The target was a copper-binding protein from Gammaproteobacteria, or one domain of it.

Target sequence: MKKNFKIFSITLLVFLATFQAKAHHGYPQYNLGGEGMALHGKIVTYRISNPHSYMTLIVVDDAGEEEVWAIETTDTARGMRTKGFTPTTLQAGDEVTMMVAPALNGDRTAVFRSVELADGTILPASGQ

Starting minibinder sequence: MEEYKKEFEELLKKAKKPNVKEFFEEQFKEQEEMYEKYGLKEGEGDYDEEELDDVITEEDMQSQLDFMKDYIEINNNQ

Structure prediction before any mutation:
Amino acid sequence: MKKNFKIFSITLLVFLATFQAKAHHGYPQYNLGGEGMALHGKIVTYRISNPHSYMTLIVVDDAGEEEVWAIETTDTARGMRTKGFTPTTLQAGDEVTMMVAPALNGDRTAVFRSVELADGTILPASGQ
Amino acid sequence: MEEYKKEFEELLKKAKKPNVKEFFEEQFKEQEEMYEKYGLKEGEGDYDEEELDDVITEEDMQSQLDFMKDYIEINNNQ
């Protein structure tokens, strides 16, 4: 198994233009150090899975535009369950406010942090 | 696994934006790595108590593909 190195710097390279740095999964593409961003929207897809869970959210931004966001978790399925999520905690059509760490490059992708359900319940309860 | 990778690559051809391709390529790569490391071909471990019990099942692989299909279709309309 070749670890995918890293050699990434690689050279050979070509250049793959895109660069090997993308070989990581360390989330450098997201603004994890900031205060986060609130997305007010409607769930389209919600999937608890390993190694990470995923959500698609339709959001109306401040300009009134409807946009589709892809959200991933950093937690495994077990981590999500420990935080109170089951496969039916969210369902398509649910209106939520989701706190996320957005992509640095302006894409509508983000890391999940928390969600407030329509009944006011906030998960995870500790703000994780 | 080869069947999932083939489907992944076919779906990826449908993505019109470079950033969307990279997004899914990184996720699929992580999933491949976890599958090689912890994968169960099926039926096992719907849930383990330990943090690292990140068992990857065929359902997890399919869930990623389903998510990718949904996202790509909608995102291409932006």

All structures and binding outcomes were computed, and none was measured.

Step 1 changed glutamate 51 to isoleucine and phenylalanine 67 to leucine, giving a predicted worse binder. Glu51 in helix 3 had made no stable contact, whereas Phe67 in helix 4 had rested on the target's Tyr54, Met55 and Ala70. The variant could not be placed reliably, perhaps because leucine covered that patch less well.

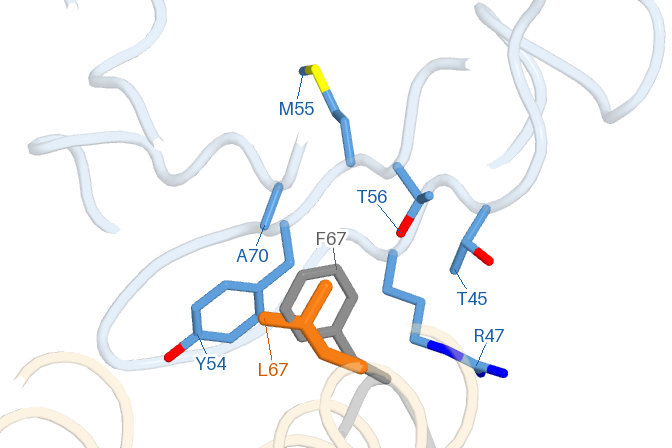
Phenylalanine 67 to leucine near target Tyr54, Met55 and Ala70, with old side chains gray, new ones orange and target residues blue. Dashes in these pictures mark polar contacts in a single prediction; some don't hold up in repeat predictions, and the text doesn't count them.

In step 2, glutamine 31 to valine and isoleucine 74 to tryptophan reduced predicted affinity. Val31 in helix 2 still touched the target's Pro51, and Trp74 in helix 4 reached target Ile58 as well as Val68. The added bulk brought no net benefit, and binder Glu30 stopped packing against target His52.

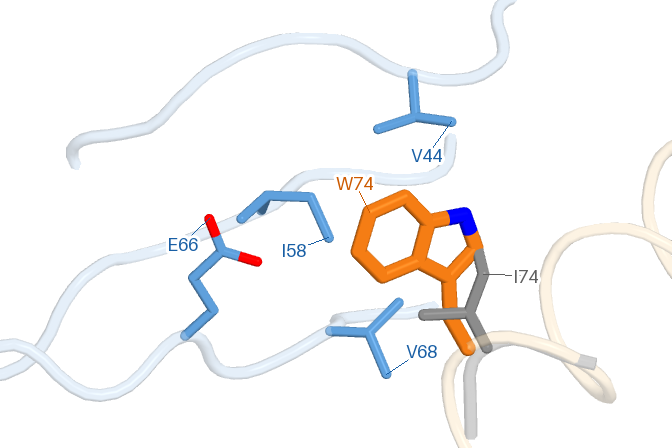
Isoleucine 74 to tryptophan near target Ile58 and Val68.

With glutamine 27 to arginine and tyrosine 71 to aspartate, step 3 was modelled as a far weaker binder. Gln27 in helix 2 had lain against the target's Tyr54, and Tyr71 in helix 4 against its Val68 and Ala70. No dependable pose emerged; charges may have suited these largely nonpolar contacts poorly.

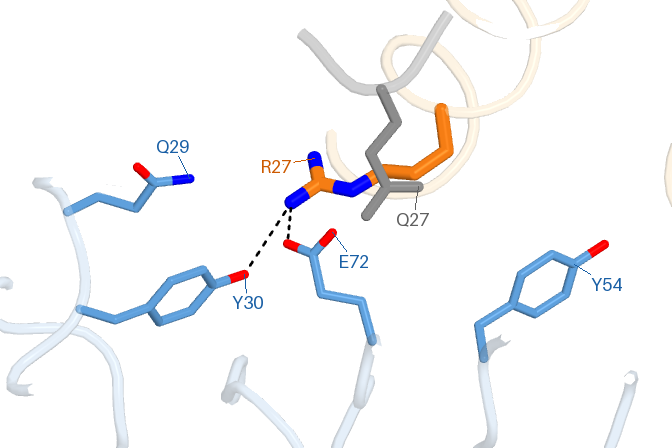
Glutamine 27 to arginine near target Tyr54 and Glu72.

Carrying glutamate 44 to aspartate, the step 4 binder was expected to attach more firmly, and became the working design. Neither side chain at this loop position held a target contact. Binder Leu52 newly met target Arg78, and binder Asp53 hydrogen-bonded to target Thr76, suggesting an indirect effect on helix 3.

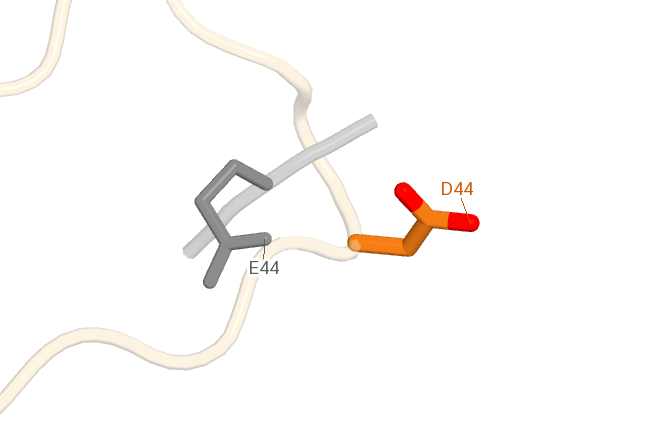
Glutamate 44 to aspartate, with no target residue close enough to draw.

Step 5, phenylalanine 23 to tyrosine with isoleucine 56 to leucine, improved predicted affinity and was carried forward. In helix 2, Phe23 had packed against the target's Ala70, Ile71, Glu72 and Thr109. In a shifted pose, Tyr23 met target Tyr27 and Tyr30 and hydrogen-bonded to Glu72, plausibly through its added hydroxyl. Loop position 56 remained marginal, while binder Lys17 gained a salt bridge to target Asp107.

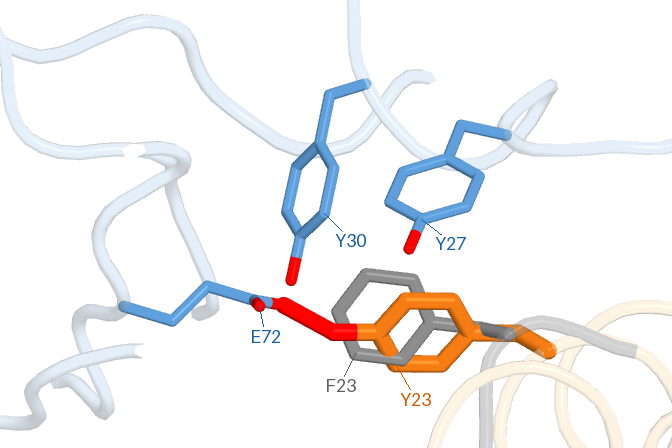
Phenylalanine 23 to tyrosine near target Tyr27, Tyr30 and Glu72.

Step 6 combined lysine 17 to glutamine, glutamate 50 to aspartate, glutamine 62 to lysine and isoleucine 72 to valine, which lowered computed affinity. Loop residue 17 traded its salt bridge with target Asp107 for a hydrogen bond to Asn105, possibly a poorer exchange. Position 50 lost a faint contact with target Arg78, and positions 62 and 72 stayed out of steady contact.

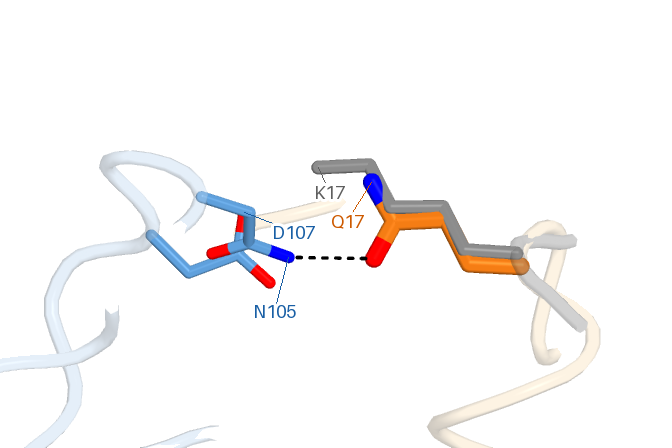
Lysine 17 to glutamine near target Asn105 and Asp107.

Step 7 changed valine 20 to phenylalanine, glutamate 49 to serine, aspartate 70 to tyrosine and asparagine 75 to aspartate, giving a predicted much worse binder with no reliable pose. Val20 had only grazed the target, Glu49 had hydrogen-bonded to its Thr82, and Asp70 had touched its Thr56. Asn75 in helix 4 had lain against target Asp107 and Arg108, where a new negative charge might have been repelled by the aspartate.

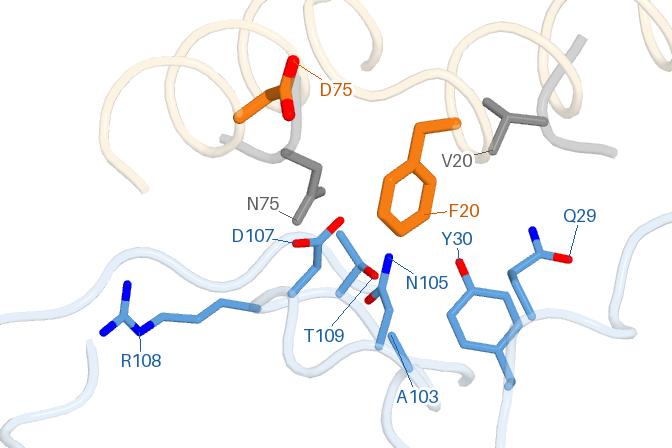
Valine 20 to phenylalanine and asparagine 75 to aspartate near target Gln29, Asp107 and Arg108.

In step 8, valine 20 to asparagine and glutamine 64 to isoleucine sharply reduced predicted affinity. Val20 in helix 2 had brushed the target's Gln29, Asn105 and Asp107, and Gln64 in helix 4 had leaned on its Tyr54. Without a trustworthy pose, the cause remained unclear.

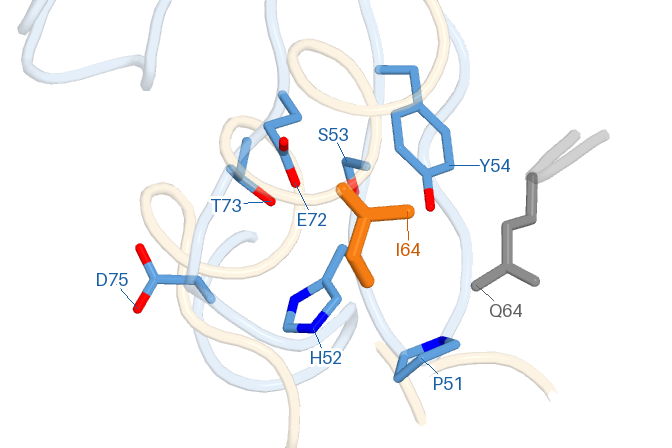
Glutamine 64 to isoleucine near target Tyr54.

With tyrosine 23 to histidine, glutamate 25 to lysine, valine 55 to leucine and asparagine 75 to serine, step 9 was modelled as a stronger binder and became the working design. His23, whose ring can both donate and accept hydrogen bonds, bonded to target Gln29 as well as Glu72. Ser75 bonded to target Asp107, replacing a bond to the Arg108 backbone. Loop residue 55 kept its backbone bond to target Asn50, and Lys25 made no steady contact. No single change could be credited.

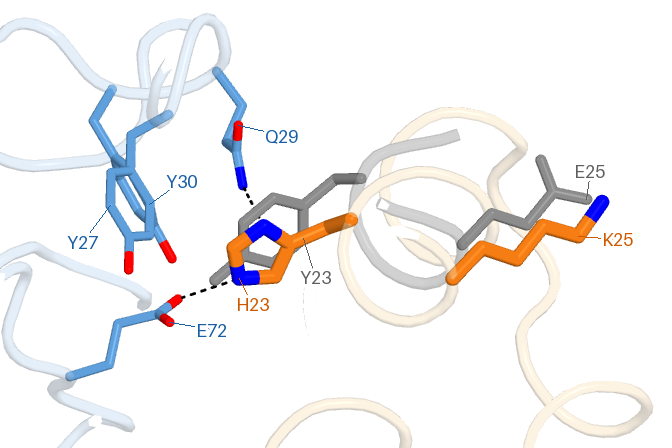
Tyrosine 23 to histidine and glutamate 25 to lysine, with target Tyr27, Gln29, Tyr30 and Glu72.

Carrying aspartate 53 to histidine, glutamate 59 to aspartate, phenylalanine 67 to isoleucine and serine 75 to histidine, the step 10 binder was expected to attach far less firmly. Position 53 in helix 3 lost its backbone bond to target Asn50 and its salt bridges to Arg78 and Arg81, only touching Arg78. Ile67 reached target Arg47 and Tyr54 but left Ala70, Ile71 and Glu72, again suggesting that an aromatic ring fitted better. His75 touched target Asp107 without the hydrogen bond, and position 59 remained free.

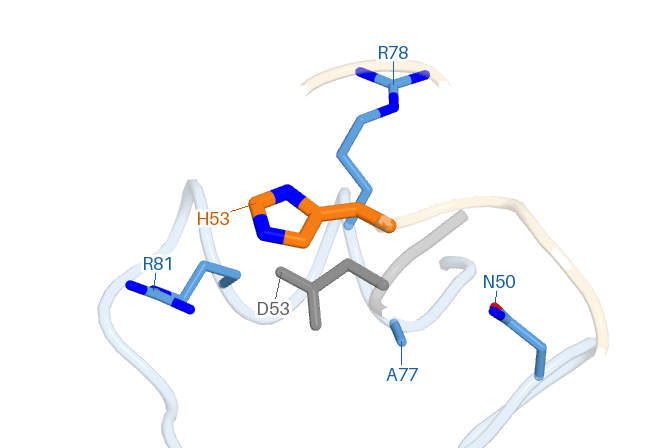
Aspartate 53 to histidine near target Asn50, Ala77, Arg78 and Arg81.

Step 11, aspartate 53 to leucine alone, left predicted affinity about the same and was not adopted. Leu53 gave up the salt bridges but kept the backbone bond to target Asn50 and the packing against Ala77, Arg78 and Arg81. Those contacts apparently sufficed without the charge.

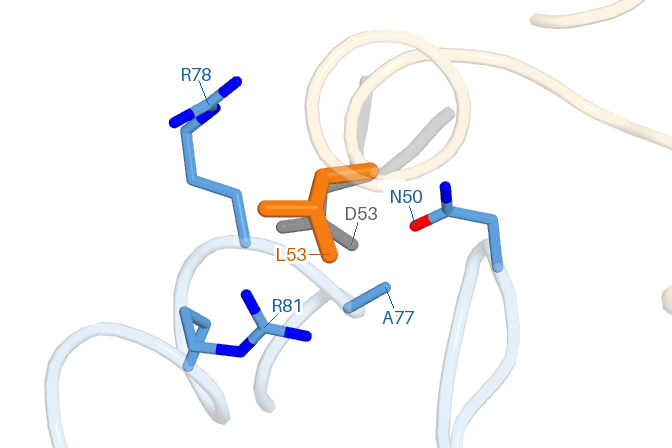
Aspartate 53 to leucine near target Asn50, Ala77, Arg78 and Arg81.

Step 12 paired lysine 17 to glutamate with glutamate 30 to leucine, which greatly lowered computed affinity and left the pose uncertain. The first change reversed the charge facing target Asp107. The second, in helix 2, removed the group that had hydrogen-bonded to target His52. Either could have been responsible.

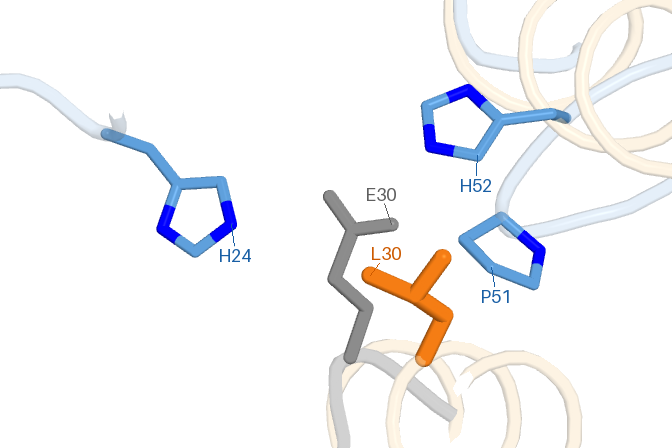
Glutamate 30 to leucine near target His24, Pro51 and His52.

Step 13 changed histidine 23 to tyrosine, glutamate 30 to arginine, glutamate 59 to glycine and tyrosine 71 to isoleucine, giving a predicted far worse binder. Hydrogen bonds were lost from Tyr23 to target Gln29, from Arg30 to target His52 and from Ile71 to target Tyr30. Gly59, grazing target Arg47, may also have loosened helix 4. Tyr23 had featured in an earlier gain, so was unlikely to explain the whole drop.

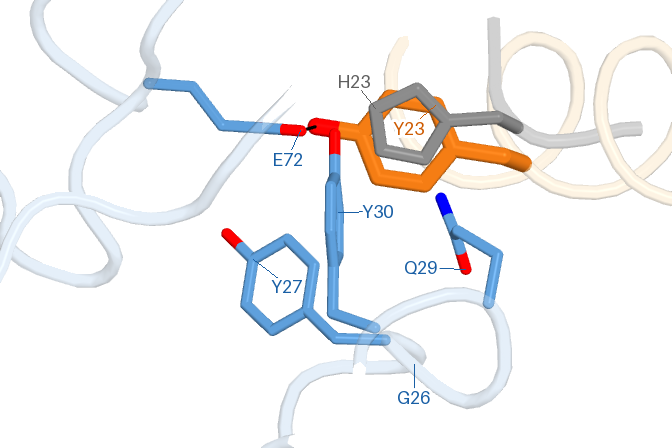
Histidine 23 to tyrosine near target Tyr27, Gln29 and Glu72.

In step 14, glutamate 30 to arginine, glutamate 59 to aspartate, glutamine 64 to methionine and tyrosine 71 to phenylalanine strongly reduced predicted affinity. No reliable pose was found. Position 59 had been free and Gln64 had touched target Tyr54, but the likelier causes were the charge reversal beside target His52 and removal of the hydroxyl bonded to target Tyr30.

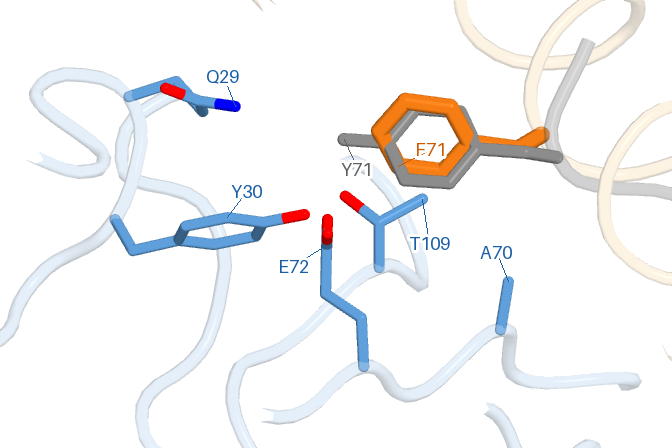
Tyrosine 71 to phenylalanine near target Tyr30, Ala70 and Thr109.

With methionine 34 to arginine alone, step 15 was modelled as a much weaker binder. Met34 in helix 2 had covered the target's Asn50 and Pro51, whereas Arg34 touched only Pro51. The pose shifted, breaking the links from binder Lys17 to target Asp107 and from binder His23 to target Gln29. A long, charged side chain seemed ill suited to this spot.

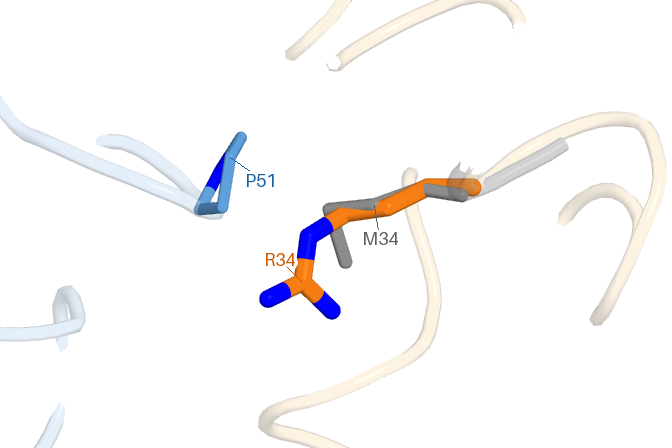
Methionine 34 to arginine near target Pro51.

Carrying histidine 23 to glutamate, glutamate 26 to aspartate, leucine 55 to isoleucine and glutamate 59 to methionine, the step 16 binder was expected to attach far less firmly. Its placement was uncertain. Positions 26 and 59 had lacked steady contacts, and Leu55 had bonded through its backbone. Glu23, however, replaced a ring with a negative charge beside target Glu72, a plausible source of repulsion.

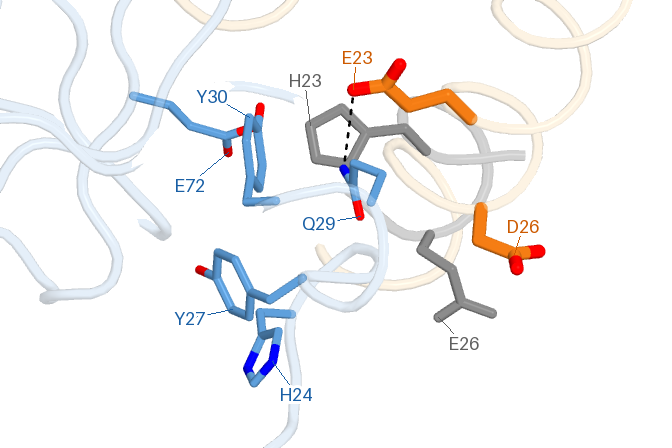
Histidine 23 to glutamate and glutamate 26 to aspartate, with target Tyr27, Gln29 and Glu72.

The best design came from step 9, retained the changes of steps 4 and 5 apart from Tyr23, and was predicted to bind far better than the start.

Final sequence: MEEYKKEFEELLKKAKKPNVKEHFKEQFKEQEEMYEKYGLKEGDGDYDEEELDDLLTEEDMQSQLDFMKDYIEISNNQ

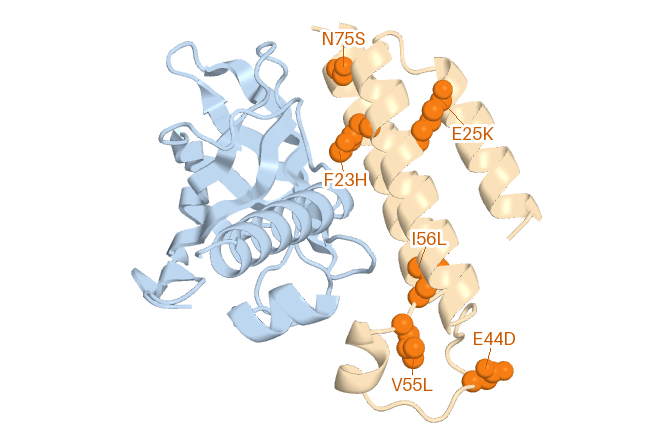
The final complex, with the target pale blue, the binder pale orange and side chains differing from the start as orange spheres.

Although most changes were tested in groups, the predictions favored an interface carried mainly by binder helices 2 and 4. In helix 2, they favored a hydrogen-bonding ring at 23 near target Gln29 and Glu72, glutamate at 30 against target His52, and methionine at 34 over target Pro51. In helix 4, they favored phenylalanine at 67 across target Tyr54 and Ala70, tyrosine at 71 bonded to target Tyr30, and a small polar residue at 75 beside target Asp107, which also paired with binder Lys17. Binder positions 53 and 55 held target Asn50 through their backbones, and 53 accepted aspartate or leucine. The predictions argued against arginine at 34 and, less conclusively, against acidic residues facing target Glu72 or Asp107, replacing Glu30, or removing the rings at 67 and 71.